The nanobody covered a mixed surface on its target, a RelE/StbE family mRNA interferase toxin from Hyphomicrobiales. The site took in a hydrophobic patch bordered by polar helical residues, the edge of a β-strand, and a stretch near the N-terminus.

Target sequence: MPTRTRTAVYPCATSGKSSALNISFTADALADLENIHGFISEHDRQSAQNTIARILQSIAMLEQFPLIGRPGRVRSTRELTIPGLPYFAVYRIASETEVDVIGVLHTRMIYPRQDH

Starting nanobody (VHH) sequence: QVQLQESGGGLVQAGGSLRLSCAASGNILFIIKMGWYRQAPGKERELVAGIEGDGNTNYADSVKGRFTISRDNAKNTVYLQMNSLKPEDTAVYYCAVLGVSSDGNGRIRWYWGQGTQVTVSS

Modelled complex:
Amino acid sequence: MPTRTRTAVYPCATSGKSSALNISFTADALADLENIHGFISEHDRQSAQNTIARILQSIAMLEQFPLIGRPGRVRSTRELTIPGLPYFAVYRIASETEVDVIGVLHTRMIYPRQDH
Amino acid sequence: QVQLQESGGGLVQAGGSLRLSCAASGNILFIIKMGWYRQAPGKERELVAGIEGDGNTNYADSVKGRFTISRDNAKNTVYLQMNSLKPEDTAVYYCAVLGVSSDGNGRIRWYWGQGTQVTVSS
């Protein structure tokens, strides 16, 4: 398991594409990341940058392991717990080539989101 | 647009040292990890060193103990300290950044610099 994550971290020089998935963030998910960064930055900017990088590094694993998250509380979504942090990512497998991250939430926040 | 600007390359005698810098600028929202690749004439581009968001580093076997990667998150800048340089280190060195930009469709993408020449003479 650890050796496969290293292969996904740094690209090879080869031009051949194979099983790689694109990982895209919805506007809501980007806003979640910006809010997490902003909240932590009020106390420690270095910690905010490190936290975001760790969240995104975990999400980047979905390129090779799109099913690593658990089936989500919302239909057709999955949830990826971020190791060592009180956050999880909500995502869906949109196609054979696309994973959409639709939220990044603190584990103590109310989810699913209320649309009002 | 995300732009990566490398500097610090040049000509140096074997046994010498160089320090490369790469600053990421533009509409980059988040940087996940940064790294250095190199490509010598007639060879494939290879990973030299990488630094992850949590500070973990990774080096090619050929440079371990001689090269040190570091970063300055406040400046979105990655450095490669190259000591005990050998003629076989001669290559174009490329900065690479894995990140998310405000104008890149919200995708995780690798961004690449234009490269800086390092030449080690005997």

All structures and binding outcomes here were computed, not measured. Numbering is sequential along each chain and follows no antibody scheme. Each mutant was compared with its parent, the best design up to that point.

## Mutant 1

Phe30→Asn with Gly53→Phe ranked far worse than the starting design. In CDR1, Phe30 had rested against target Leu33, Glu34, Ile52 and Leu56. Asparagine kept only Ile52 and added a hydrogen bond to the target's Gln49 backbone. The new Phe53 met target Asn50 and Ala53, apparently too little to offset the lost hydrophobic cover.

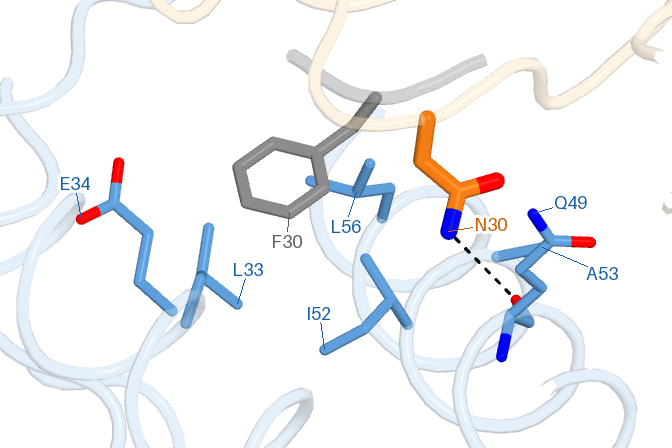
Phe30→Asn near target Leu33, Gln49, Ile52 and Leu56, with the old side chain gray, the new orange and target residues blue. Dashes in these pictures mark polar contacts in a single prediction; only those that persist from model to model count as bonds in the text.

## Mutant 2

Lys33→Ser with Glu52→Thr was predicted to bind better and became the parent. Serine only grazed target Tyr10, where lysine had packed, and threonine replaced a hydrogen bond to target Gln57 with packing. Binder Asp54 now hydrogen-bonded to Gln57 and met target Asn50 and Arg54. The shorter side chains may have let CDR2 settle against the helix.

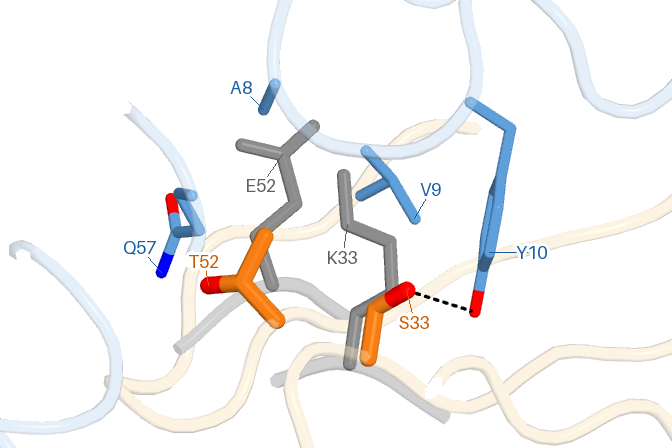
Lys33→Ser and Glu52→Thr near target Val9, Tyr10 and Gln57.

## Mutant 3

Thr57→Ile with Trp110→Arg scored level with the parent and was not kept. Position 57 made no lasting contact either way. Position 110 exchanged packing against target Tyr10 for a salt bridge to target Glu63, plausibly an even trade.

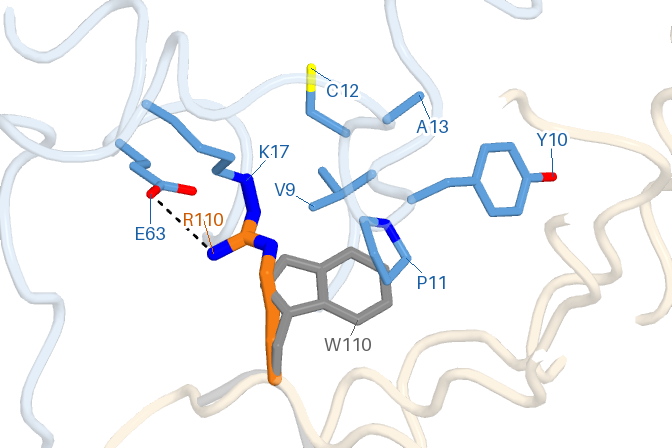
Trp110→Arg near target Tyr10, Pro11 and Glu63.

## Mutant 4

Phe30→Pro, Asp54→Lys and Trp110→Phe together underperformed severely in silico. The complex could not be modelled reliably. Possible causes were the loss of Phe30's aromatic ring and a positive charge placed beside target Arg54.

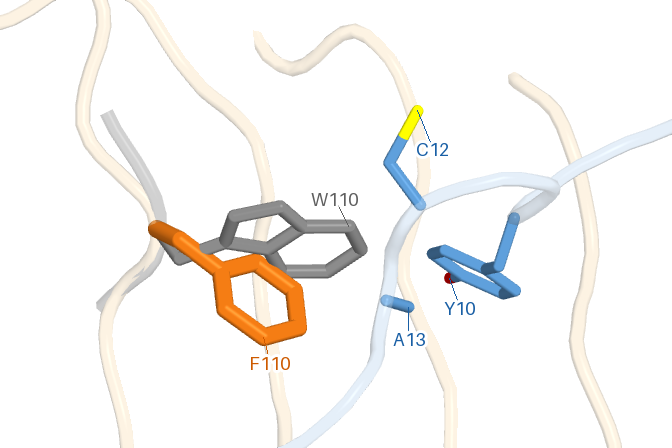
Trp110→Phe, overlaid on the parent's pose, near target Tyr10, Cys12 and Ala13.

## Mutant 5

With Thr52→Ile and Asn58→Tyr, the modelled interaction got weaker. Position 52 left target Gln57 for Val9 and Tyr10, while Tyr58 reached target Arg6 and Tyr10. Binder Asp54 lost its hydrogen bond to Gln57, which may have outweighed these gains.

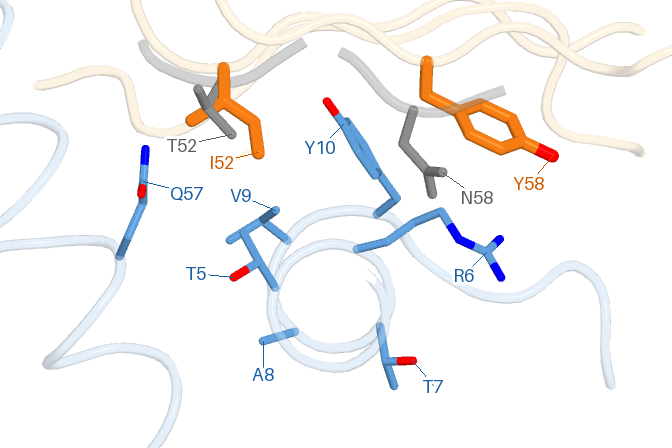
Thr52→Ile and Asn58→Tyr near target Arg6, Val9, Tyr10 and Gln57.

## Mutant 6

Phe30→Tyr, Asn105→Arg and Trp110→Arg together scored above the parent and were carried forward. Tyrosine preserved the aromatic contact with target Leu33, Ile52 and Leu56. Arg105 formed a salt bridge to target Asp100, whereas Arg110 gave up target Tyr10 and only brushed Ala8 and Glu63. Charge pairing probably helped, though no mutation was tested alone.

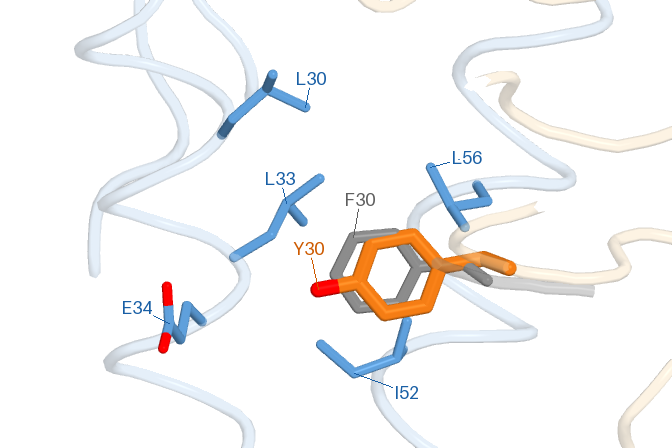
Phe30→Tyr near target Leu33, Ile52 and Leu56.

## Mutant 7

Combining Tyr30→Asp, Gly50→Leu and Asn56→Asp gave much worse predicted binding. No dependable pose emerged. A carboxylate would be expected to suit Tyr30's hydrophobic site poorly, and leucine may have crowded target Tyr10.

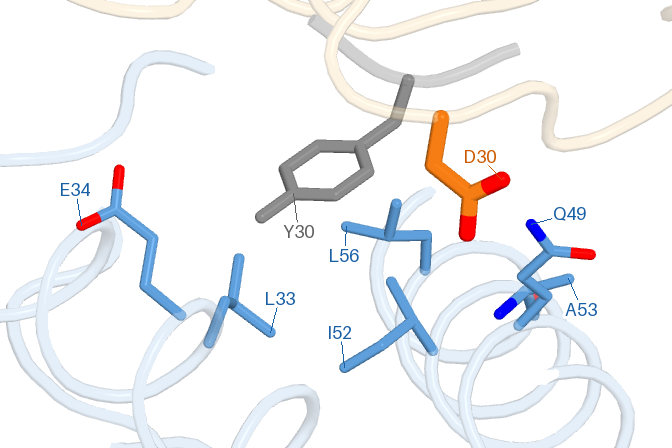
Tyr30→Asp near target Leu33, Glu34, Ile52 and Leu56.

## Mutant 8

Gly99→Ala with Gly106→Val outperformed the parent in silico and replaced it. Val106 kept glycine's backbone hydrogen bond to target Phe25 and added nonpolar contact with Phe25 and Leu30. Ala99 made no stable contact but might have stiffened CDR3. Elsewhere, binder Tyr37, Arg45 and Leu98 engaged target Pro11, Ala13 and Val9, respectively.

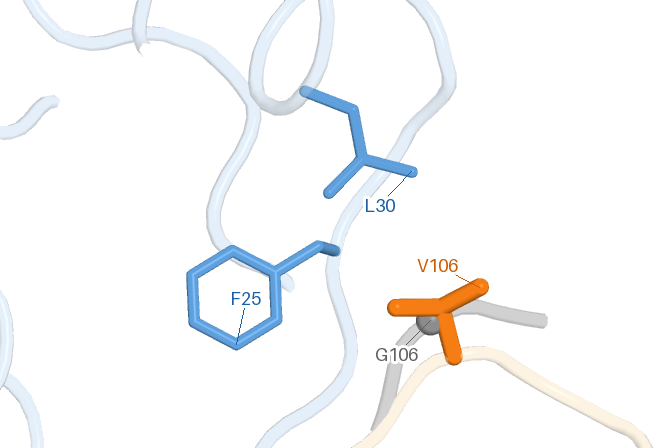
Gly106→Val near target Phe25 and Leu30.

## Mutant 9

Ser33→Thr with Ile108→Arg scored far below the parent. Ile108 had paired its backbone with target Ile23 and nestled among Ile23, Phe25 and Ala60. The mutant could not be placed with confidence, perhaps because this nonpolar site disfavored a charge.

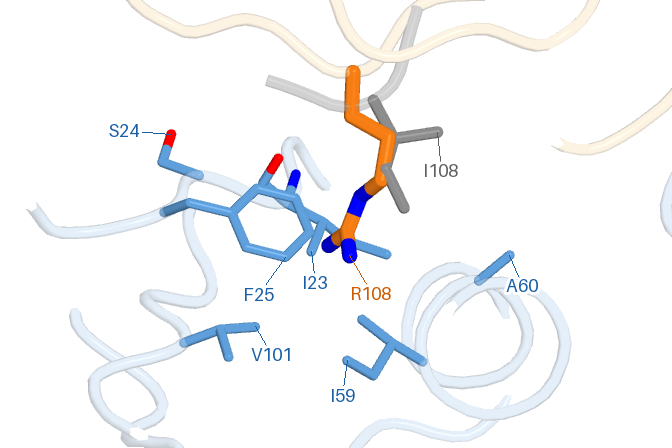
Ile108→Arg, overlaid on the parent's pose, near target Ile23, Phe25 and Ala60.

## Mutant 10

Ser33→Pro and Leu98→Ile made the modelled interaction much weaker. Position 33 lost target Tyr10, and position 98 moved from target Val9 to Ala60. The binder shifted, breaking its Asp54 hydrogen bond. Either proline's restricted backbone or isoleucine's β-branch could have reshaped the loops.

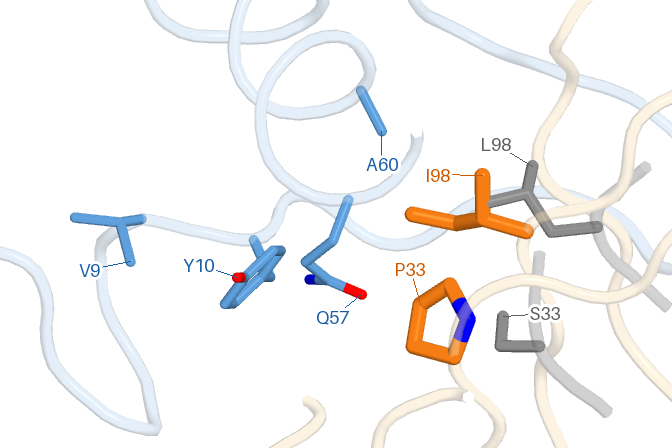
Ser33→Pro and Leu98→Ile near target Val9, Tyr10 and Ala60.

## Mutant 11

Asp54→Ile with Leu98→Val ranked much worse. Isoleucine could not hydrogen-bond to target Gln57 through its side chain, and the shorter Val98 lost target Val9. In the shifted pose, binder Tyr30 slid from target Leu33 and Ile52 to Ala53, suggesting that the cost spread beyond the mutated sites.

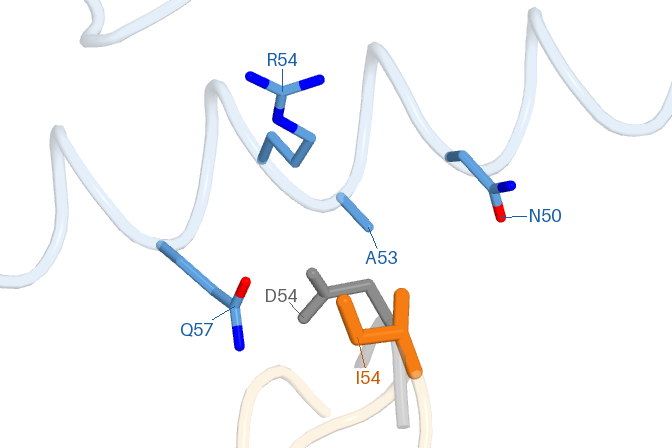
Asp54→Ile near target Asn50, Ala53, Arg54 and Gln57.

## Mutant 12

Gly50→Ala with Ile108→Glu was predicted to bind far worse. The pose was uncertain, as it had been with Arg108. This suggested that the pocket at target Ile23 and Phe25 disfavored either charge, although Ala50 may have contributed.

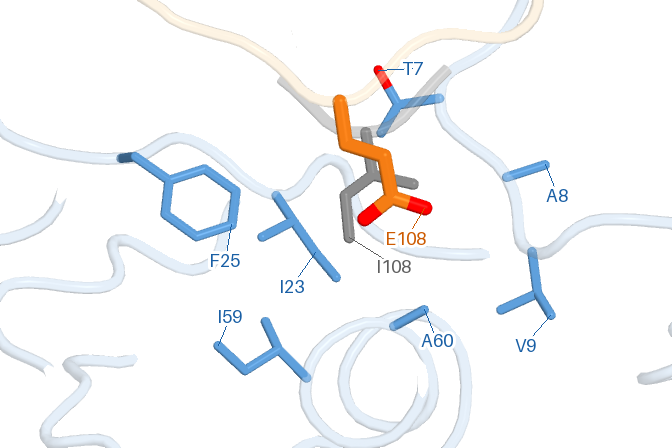
Ile108→Glu near target Ile23, Phe25 and Ala60.

## Mutant 13

Tyr30→Leu, Ile51→Leu and Ile108→Pro jointly underperformed by a wide margin in silico. The binder docked differently, with Pro108 on target Leu33 and Leu56, formerly Tyr30's site. Leu30 moved to target Gln49 and Ala53, and position 51 lost its backbone bond to target Tyr10. Proline lacks an amide hydrogen, which may explain the lost pairing with target Ile23.

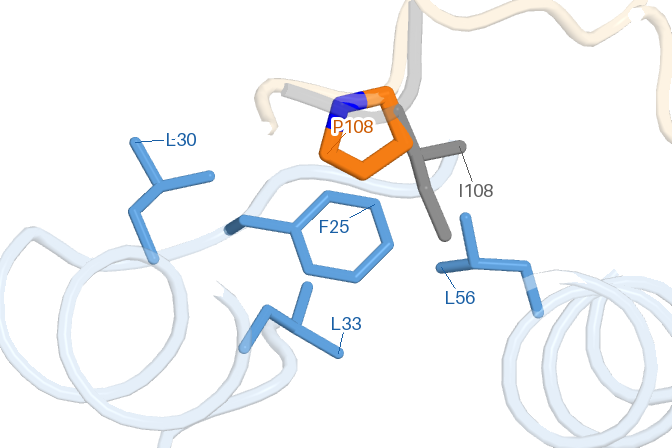
Ile108→Pro, with the parent overlaid on the mutant's pose, near target Phe25, Leu30, Leu33 and Leu56.

## Mutant 14

After Gly35→Trp and Val100→Met, the modelled interaction weakened sharply. Methionine retained valine's contacts with target Phe25 and Leu56, and Trp35 had no steady partner. The losses lay elsewhere, at target Val9, Leu33 and Gln57, so the added bulk may have displaced neighboring binder residues.

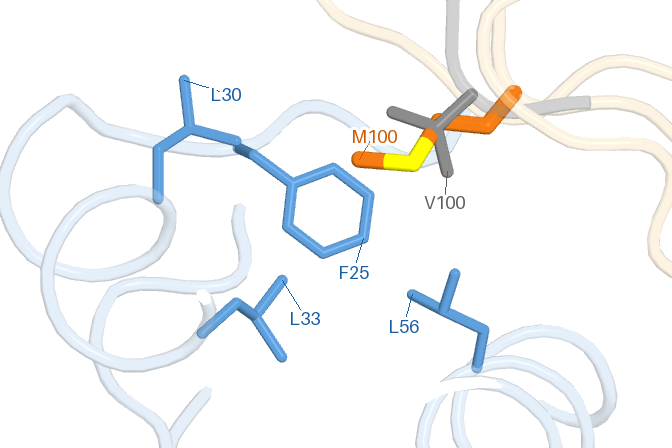
Val100→Met near target Phe25 and Leu56.

## Mutant 15

Met34→Ile with Asp54→Asn scored far below the parent. Asparagine kept the hydrogen bond to target Gln57 but lost Asn50 and Arg54, and the pose shifted. Aspartate's charge may have mattered near Arg54, or Ile34, which lost a faint contact with target Tyr10, may have disturbed CDR1.

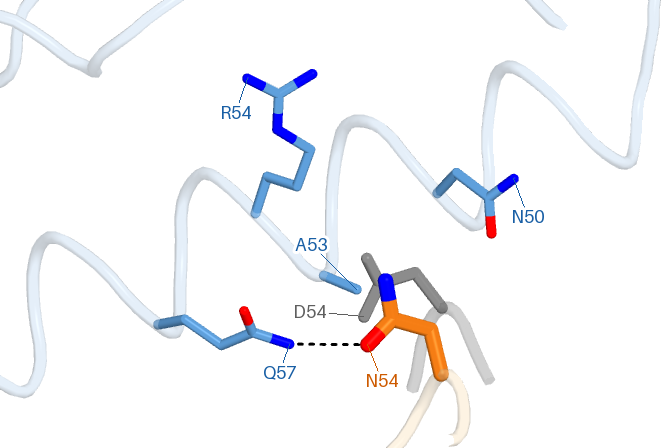
Asp54→Asn near target Asn50, Ala53, Arg54 and Gln57.

## Mutant 16

Thr52→Leu with Ile108→Leu ranked far worse. Leu108 reproduced isoleucine's contacts, so these did not explain the drop. Leu52 only skimmed target Gln57, and binder Asp54 lost its hydrogen bond there. Ile52 had been accompanied by the same loss, hinting that larger side chains fitted poorly at 52.

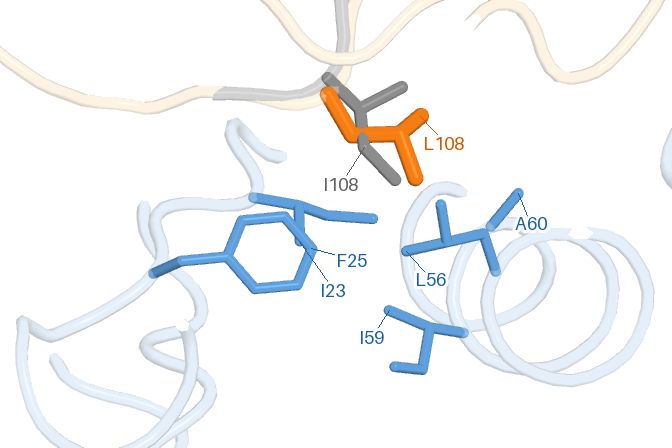
Ile108→Leu near target Ile23, Phe25 and Ala60.

## Mutant 17

Met34→Phe, Asn58→His and Val106→Ser left predicted binding about unchanged, and the parent stayed. Serine kept the backbone bond to target Phe25 and contact with Leu30, but stopped packing against Phe25. His58 reached target Arg6, perhaps compensating, while position 34 remained peripheral.

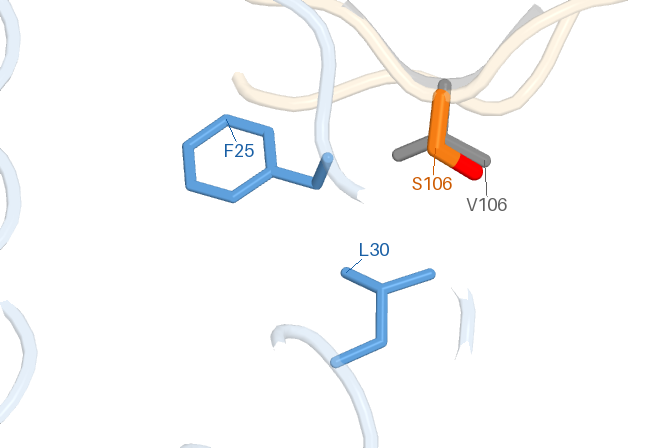
Val106→Ser near target Phe25 and Leu30.

## What the predictions favored

Mutant 8 was best overall, ranking far better than the start, with a confidently predicted interface. It carried Phe30→Tyr, Lys33→Ser, Glu52→Thr, Gly99→Ala, Asn105→Arg, Gly106→Val and Trp110→Arg.

Final sequence: QVQLQESGGGLVQAGGSLRLSCAASGNILYIISMGWYRQAPGKERELVAGITGDGNTNYADSVKGRFTISRDNAKNTVYLQMNSLKPEDTAVYYCAVLAVSSDGRVRIRRYWGQGTQVTVSS

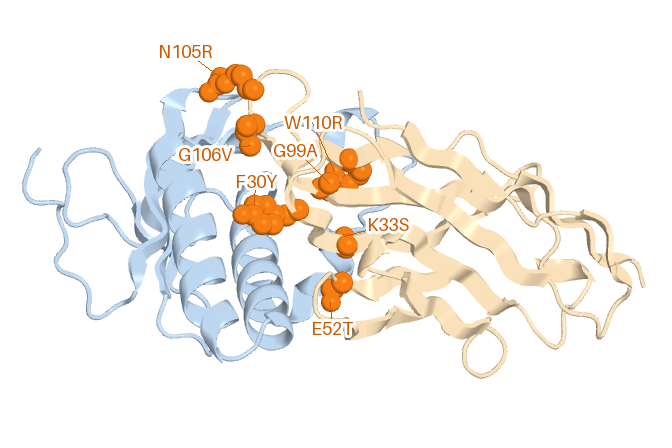
The final complex, with the target pale blue, the binder pale orange and mutated side chains as orange spheres.

Because mutations always came in groups, preferences at single positions remained inferences. The predictions favored three binder anchors: an aromatic ring at 30 over target Leu33, Ile52 and Leu56; Asp54 against target Arg54 and Gln57; and Ile108 among target Ile23, Phe25 and Ala60.

Backbone hydrogen bonds from binder positions 106 and 108 held CDR3 along the target strand, with valine or serine tolerated at 106. Compact Ser33 and Thr52 and nonpolar Leu98 and Val100 appeared to support the anchors. Arginines suited the acidic rim: in the final model, binder Arg105 and Arg107 paired with target Glu98, and binder Arg110 with target Glu63.

The predictions disfavored designs with a nonaromatic residue at 30, charge or proline at 108, or any tested replacement of Asp54. Larger aliphatic residues at 52, β-branching at 98 and added bulk at 35 and 100 also appeared only in designs that ranked worse.